User: The target is a DUF3788 family protein from an Oscillospiraceae bacterium: MKEQVNILLSKEALFMWNKLTDAIDSLYDVDRIWNKGFGAWKIEYKYRRGGKTLCTFYAKENAANLLITYGKAEREKFEKIKGSVSKQLQDIYDRTETLHDGKWLWIPLDNETSVEDVIEMLKIKRRPNRKVS

The starting binder is a 94-residue minibinder: DEDEFETAEDLQDNFGPKGEKRFKRIYKRLEKEIGKGLTKKQIDDLALFFQFQGVDASEFLKEIKKAKNGKEAKKVVKKFYKKAKKLNSEDENQ

Predicted starting complex, target first:
Amino acid sequence: MKEQVNILLSKEALFMWNKLTDAIDSLYDVDRIWNKGFGAWKIEYKYRRGGKTLCTFYAKENAANLLITYGKAEREKFEKIKGSVSKQLQDIYDRTETLHDGKWLWIPLDNETSVEDVIEMLKIKRRPNRKVS
Amino acid sequence: DEDEFETAEDLQDNFGPKGEKRFKRIYKRLEKEIGKGLTKKQIDDLALFFQFQGVDASEFLKEIKKAKNGKEAKKVVKKFYKKAKKLNSEDENQ
């Protein structure tokens, strides 16, 4: 599955996929699960622990997206810091409908993606749990 | 049974075959039970399916909220299903 991602993604998407997964791996000790995706999104890579999903990466031909799902509590926390993240992330958040009491934030991975701000969004869901750097 | 626990996190795990299965079940019901409308849960299931097929969920929600019965709801769902198929099977059908 990992080798298939290297072949599937454009150089830009692959760079950001690796940069984000490296950053998450350095902060979080959670399960990382490869699955078959859905539709055109051929690959799913899920970060999950204790029955709770932190985030999920999806890959298709030449593109990747990150899914972060915010329940009510996470939305309330994020609203307090929304002005501090990139315009792209603010716009994604604002235009995303609430379905099943959640915002299903579909974040493209490209050169505009702010790794720092994505990490701040993940911290809303779960504190980093790696003890030693 | 089709009434599983459905937190946002659980539905995130069900986008593959299980998400499409939910869609097909709702659509088949609409074809058979014209007099019944959709529940909020069923509408959210459809909107999520469409969102991840590349369809504007807000547009779907606006139209489905105007549907007064199962017949109108079926028409809206069919419209957006065709839109989703076109976006995903694409391309050069001219």

Where do they meet?

Reply: The site spans target strands bearing Lys46, Arg48, Trp104 and Trp106, and loops bearing Phe38, Leu99 and His100. The binder mainly uses its first two helices. All structures and outcomes here are computed, not measured. Each round edits the parent, the best binder so far.

User: Round 1 is Glu6Asp, Asp44Glu, Gln53Lys and Ser58Ala. Asp44 lies against target Leu99 and His100, Gln53 grazes target Phe38, and Ser58 hydrogen-bonds to target Glu97. Does this weaken the interaction?

Reply: No, predicted binding is essentially unaffected, so the parent stays. Glu44 keeps the same contacts, including a hydrogen bond to the target's His100 backbone. Ala58 loses its bond while Lys53 reaches target Gly39, possibly offsetting it.

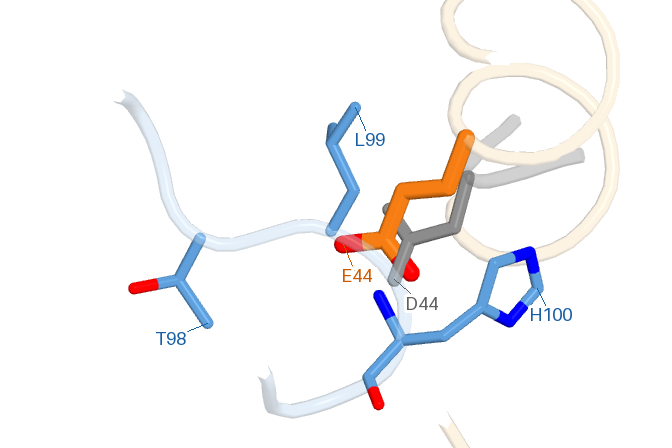
Asp44Glu beside target Leu99 and His100, with the old side chain gray, the new orange and target residues blue. In every panel, a dashed line is a polar contact in that particular model; the text counts only contacts that most of the models share.

User: Round 2 is Phe5Asn, Gly16Asn and Pro17Arg. Only Gly16, in helix 1, touches the target, brushing Phe38. How would this fare?

Reply: Likely better, and it becomes the parent. The pose shifts, and Asn16 rests on target Phe38 and hydrogen-bonds to target Glu44. Asn5 and Arg17 make no lasting contact, though replacing glycine and proline may steady the helix.

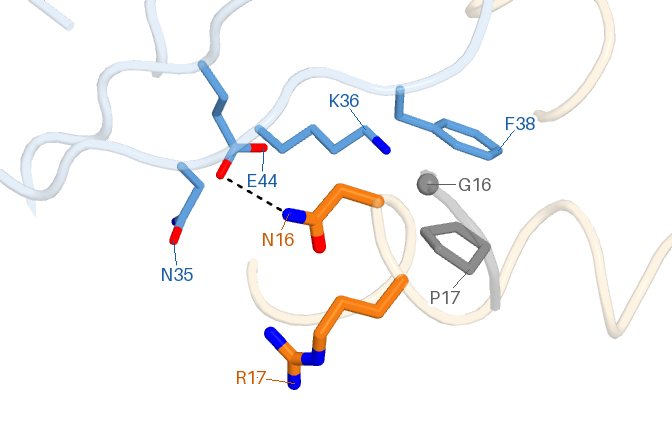
Gly16Asn and Pro17Arg near target Phe38 and Glu44.

User: Round 3 is Asp45Met, Gln51Lys, Phe52Tyr and Leu61Phe. On the target, Asp45 bonds to His100, Gln51 bonds to Trp106, Phe52 sits among Phe38, Tyr58, Trp104 and Trp106, and Leu61 meets Glu97. I can only afford improvements. Does it qualify?

Reply: It doesn't; predicted binding falls sharply. Met45 loses contact, Lys51 trades target Trp106 for Trp104, and Tyr52 hydrogen-bonds to that same Trp104. A charge beside these rings may be costly, but no edit is isolated.

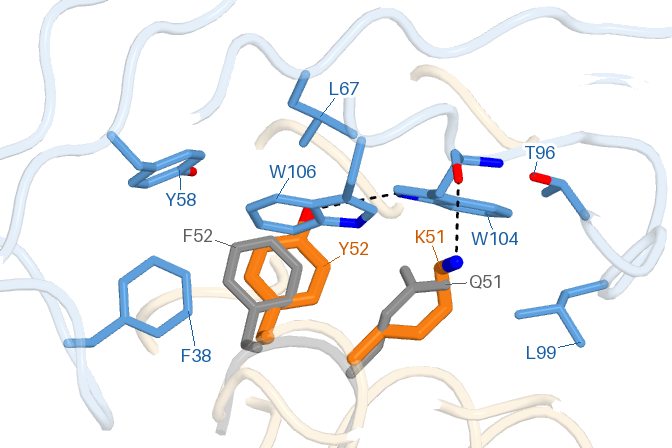
Phe52Tyr and Gln51Lys among target Phe38, Trp104 and Trp106.

User: Round 4 is Gly19Leu, Asp44Val and Ser58Tyr. Gly19 skims target Phe38, Asp44 bonds to the target's His100 backbone, and Ser58 to target Glu97. Gain, loss or neutral?

Reply: A large predicted loss. Val44 still touches the loop but cannot hydrogen-bond through its side chain, and the bonds from positions 58 and 16 also vanish. Since Ala58 was tolerated in round 1, position 44 is the likelier cause.

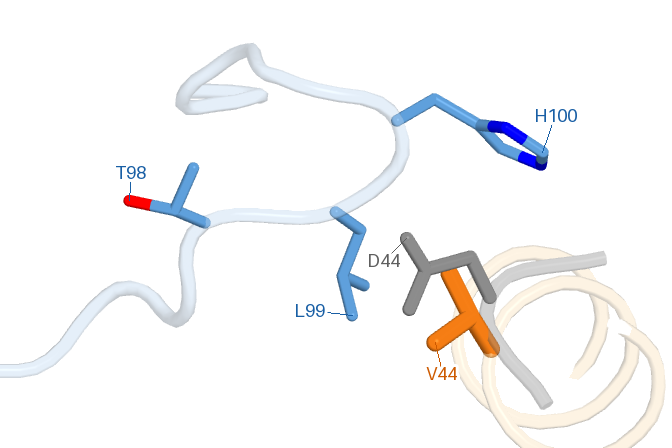
Asp44Val beside target Leu99 and His100.

User: Round 5 is Glu6Leu, Gln12Ala and Asn88Gln. Glu6 grazes target His100, Gln12 lies across target Thr53, Thr69 and Trp104, and Asn88 meets target Ala40. What is the expected effect?

Reply: It is expected to diminish binding. Ala12 keeps target Trp104 but reaches neither threonine, and Gln88 loses contact. The short alanine probably leaves a gap over the strands.

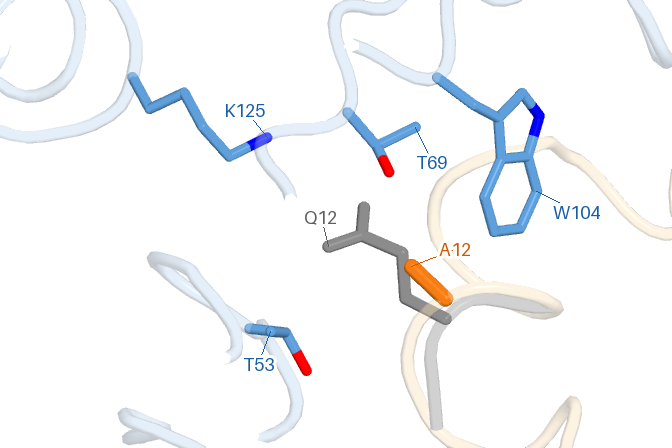
Gln12Ala with target Thr53, Thr69 and Trp104.

User: Round 6 is Phe15Met, Asn16Trp and Ala47Leu. Phe15 and Asn16 contact target Phe38, Asn16 also bonds to target Glu44, and Ala47 touches target Leu99. Does this weaken the interaction?

Reply: Yes, the prediction is much weaker. Leu47 keeps its contact, but Met15 leaves target Phe38 and Trp16 loses the hydrogen bond. Extra bulk apparently cannot replace a ring pairing and a polar partner.

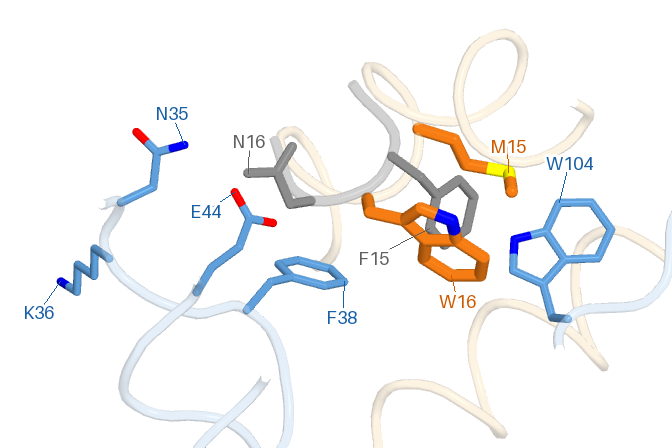
Asn16Trp and Phe15Met near target Phe38 and Glu44.

User: Round 7 is Gln12Ala, Asn16His and Leu48Ile. Gln12 and Asn16 sit as before, and Leu48 covers target Leu99 and Trp104. How would it compare?

Reply: Likely worse than the parent. Ile48 keeps its packing, but Ala12 again abandons the threonines and His16 makes no bond to target Glu44. That points toward helix 1.

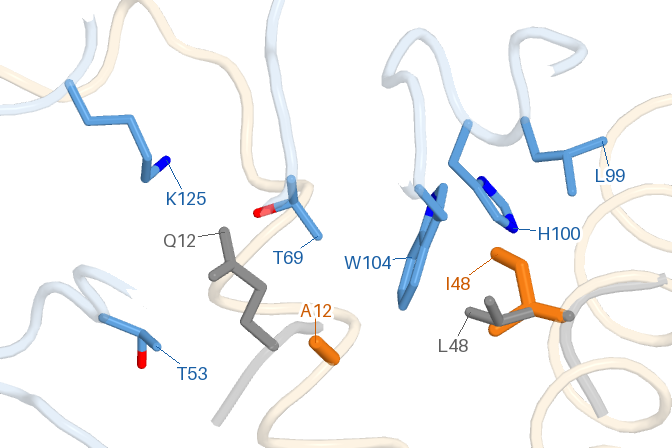
Gln12Ala and Leu48Ile with target Thr53, Thr69, Leu99 and Trp104.

User: Round 8 is Ala8Phe, Glu9Gln, Ala47Gly and Leu48Met. Ala8 touches target Trp104 and shares a backbone bond with target His100. Glu9 is near target Glu74, and Ala47 and Leu48 meet target Leu99. Is it worth paying for?

Reply: No, modelled binding goes down. Phe8 touches more of the target's His100 loop, but the backbone bond disappears and the pose moves, suggesting crowding. Gly47 also gives up most of its packing.

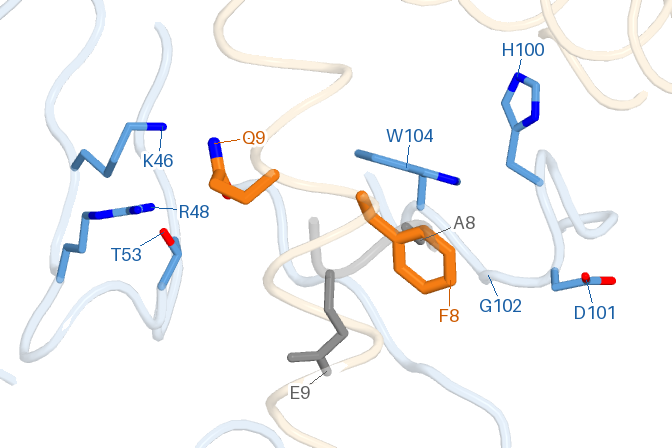
Ala8Phe and Glu9Gln near target Thr53, His100 and Trp104.

User: Round 9 is Glu9Ile and Asn93Asp. Glu9 faces the like charge of target Glu74, while Asn93 has no lasting contact. Which label applies?

Reply: Loss, by prediction. Ile9 removes the repulsion but only skims target Arg48 and Thr53, and Ala8 loses its hold as the pose shifts. A hydrophobic side chain may suit this charged patch poorly.

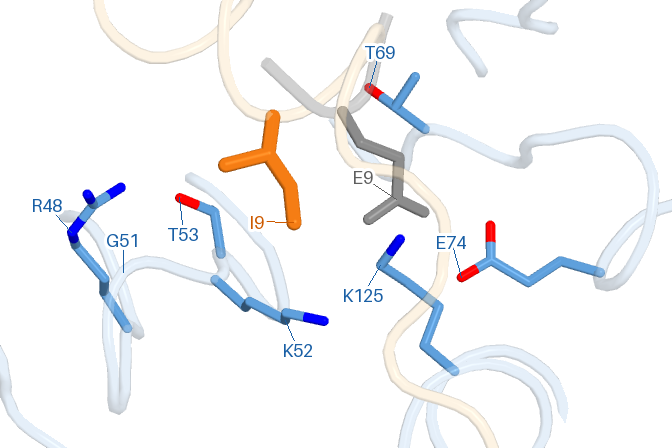
Glu9Ile among target Arg48, Thr53, Glu74 and Lys125.

User: Round 10 is Glu4Asp, Glu9Asp, Phe49Tyr and Phe52Tyr. Glu4 makes no regular contact, Glu9 neighbors target Glu74, Phe49 leans on target Phe38, and Phe52 occupies the aromatic cluster. What should I expect?

Reply: It is expected to enhance binding, and all four edits carry forward. Tyr49 keeps its contact, and Asp9 stays near the like charge. Tyr52 adds a hydrogen bond to target Trp104 while keeping ring packing, a plausible benefit. It also appeared in round 3, so that loss may lie with its companions.

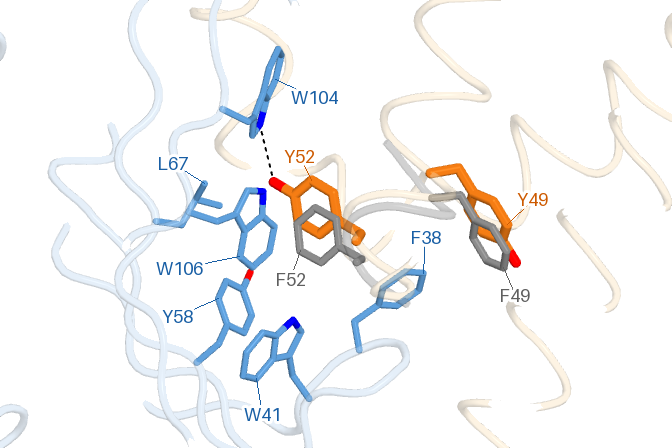
Phe52Tyr and Phe49Tyr with target Phe38, Trp104 and Trp106.

User: Round 11 is Asp45Ile and Asp91Glu. Asp45 hydrogen-bonds to target His100, and Asp91, in helix 4, grazes target Ala40 and Lys42. Does this weaken the interaction?

Reply: No, the modelled interaction tightens, giving a new parent. Ile45 loses contact, so those bonds seem dispensable. The longer Glu91 forms a salt bridge with target Lys60, and Asp9 gains one with target Lys125. These charge pairs may explain the gain.

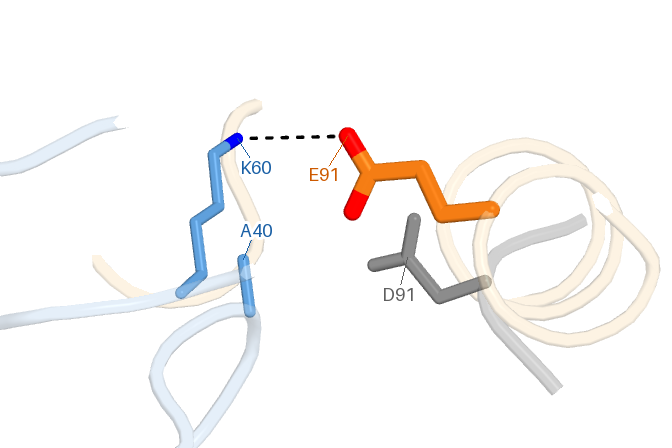
Asp91Glu near target Ala40 and Lys60, with the old binder laid onto the new pose.

User: Round 12 is Phe15Met, Asn16Gly and Tyr52Phe. Phe15 rests on target Phe38, while Asn16 and Tyr52 bond to target Glu44 and Trp104 respectively. How would this fare?

Reply: Likely far worse. Both hydrogen bonds go, and Met15 only brushes the target ring. Phe52 still fills the cluster, hinting that packing alone is insufficient, though all three edits may contribute.

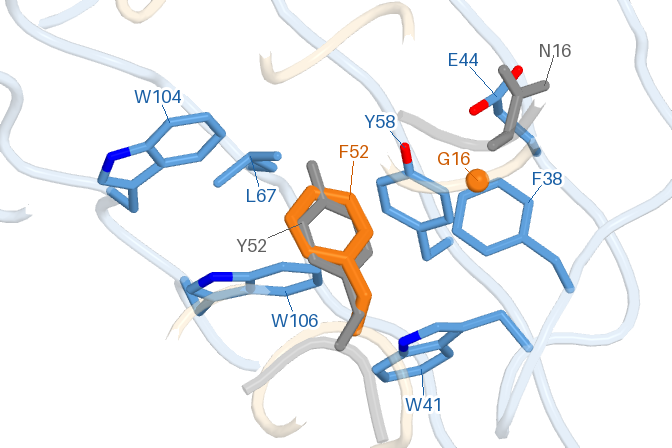
Tyr52Phe and Asn16Gly with target Phe38, Glu44 and Trp104.

User: Round 13 is Ala8Val, Asp44Met and Gln51Phe. Ala8 touches target Trp104, Asp44 bonds to the target's His100 backbone, and Gln51 to target Trp106. Does it qualify as an improvement?

Reply: It doesn't; computed binding drops steeply. Met44 and Phe51 keep packing but lose their hydrogen bonds, which probably matters. Val8 adds target Thr69, yet binder Leu11 comes away from the target, perhaps levered off.

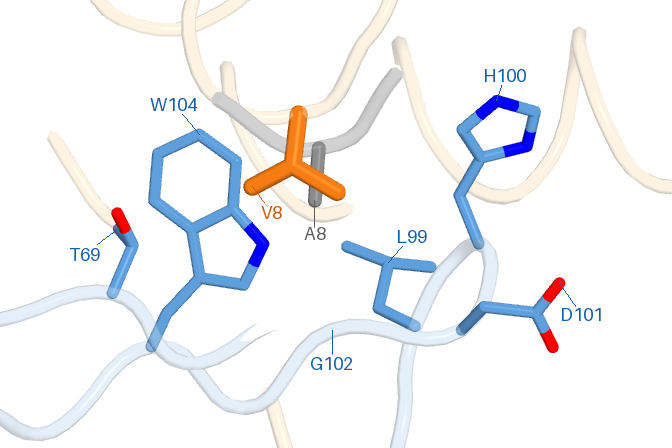
Ala8Val beside target Thr69, His100 and Trp104.

User: Round 14 is Leu48Ile and Gln53Phe. Leu48 covers target Leu99 and Trp104, and Gln53 meets target Gly39. Gain, loss or neutral?

Reply: Predicted neutral, so the parent stays. Ile48 keeps both contacts, suggesting either branched hydrophobe fits. Phe53 adds target Phe38, while Gln51 loses its hydrogen bond, perhaps cancelling any benefit.

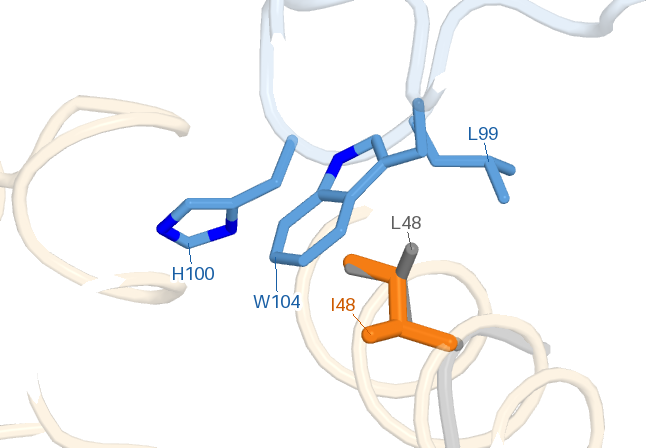
Leu48Ile against target Leu99, His100 and Trp104.

User: Round 15 is Ala8Gly, Lys41Arg, Leu61Val and Glu91Met. On the target, Ala8 touches Trp104, Lys41 touches His100, Leu61 meets Glu97 and Leu99, and Glu91 pairs with Lys60. What is the expected effect?

Reply: It is expected to diminish binding greatly. Arg41 gains a salt bridge to target Asp101, but Met91 forfeits one, Val61 misses target Leu99, and Gly8 makes only glancing contact. Those losses probably add up.

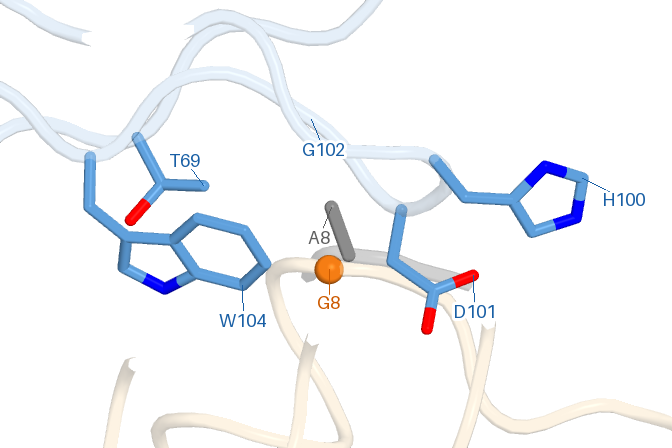
Ala8Gly near target Thr69, Asp101 and Trp104.

User: Round 16 is Asp9Glu, Lys85Tyr, Asn88Thr and Glu91Asp. Asp9 pairs with target Lys125 and Glu91 with target Lys60, Asn88 touches target Ala40, and Lys85 has no lasting contact. Does this weaken the interaction?

Reply: Yes, it is predicted to. Glu9 keeps its salt bridge and Thr88 its contact, but Asp91 seems too short to reach its lysine. Gln12 also loses its bonds to target Lys46 and Thr53.

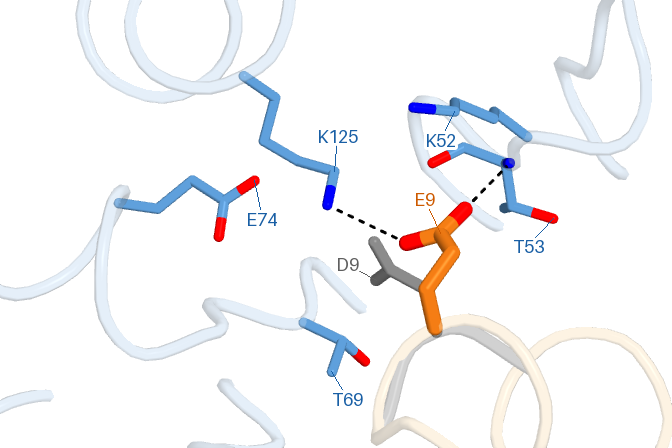
Asp9Glu near target Lys52, Thr53 and Lys125.

User: Round 17 is Ala8Phe, Asp13Thr and Asp44Glu. Ala8 touches target Trp104, Asp13 pairs with target Arg48 and bonds to target Thr53, and Asp44 holds the target's His100 backbone. How would it compare?

Reply: Likely far worse. Glu44 keeps its bond, but Thr13 loses both partners. Phe8 spreads toward target Thr69 and Gly71, and Asp9 loses its salt bridge. Crowding and lost charge pairs are the probable causes.

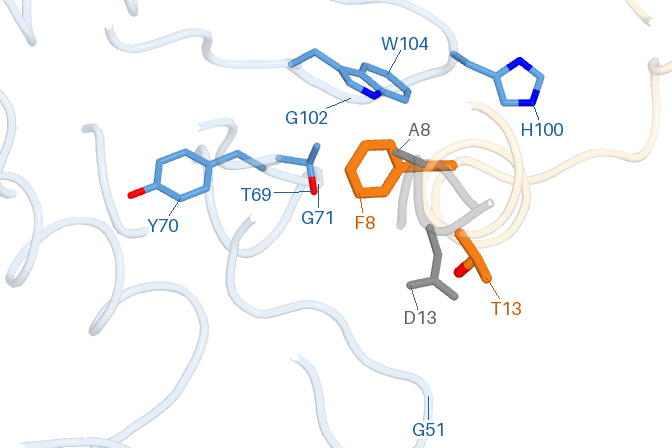
Ala8Phe and Asp13Thr near target Gly51, Thr69, Gly71 and Trp104.

User: Which design is best overall?

Reply: The round 11 design, predicted to bind far better than the start, with a confidently modelled interface. It carries Glu4Asp, Phe5Asn, Glu9Asp, Gly16Asn, Pro17Arg, Asp45Ile, Phe49Tyr, Phe52Tyr and Asp91Glu.

Its sequence is: DEDDNETADDLQDNFNRKGEKRFKRIYKRLEKEIGKGLTKKQIDILALYFQYQGVDASEFLKEIKKAKNGKEAKKVVKKFYKKAKKLNSEEENQ

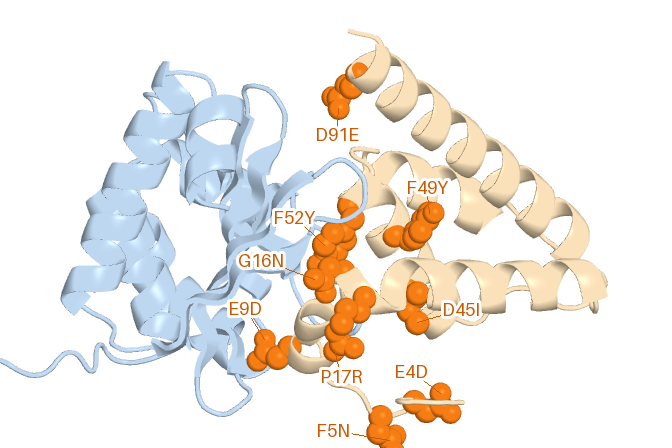
The final complex, with the target pale blue, the binder pale orange and side chains that differ from the start as orange spheres.

User: What does this target want from a binder?

Reply: The predictions favor a hydrophobic core ringed by polar partners, though edits always came in groups, so individual roles are inferred. The core uses Tyr52 in the target's aromatic cluster, leucine or isoleucine at 48 over target Leu99 and Trp104, Phe15 and Tyr49 against target Phe38, and a compact Ala8 on target Trp104.

Around it, they favor Gln12 across the strands, Asn16 bonding to target Glu44, Gln51 at target Trp106, and an acidic residue at 44 for the target's His100 backbone. Asp9, Asp13 and Glu91 pair with target Lys125, Arg48 and Lys60 respectively. They disfavor bulk or glycine at 8, shortening 12 or 91, and hydrophobic replacements at 9, 16, 44 or 51.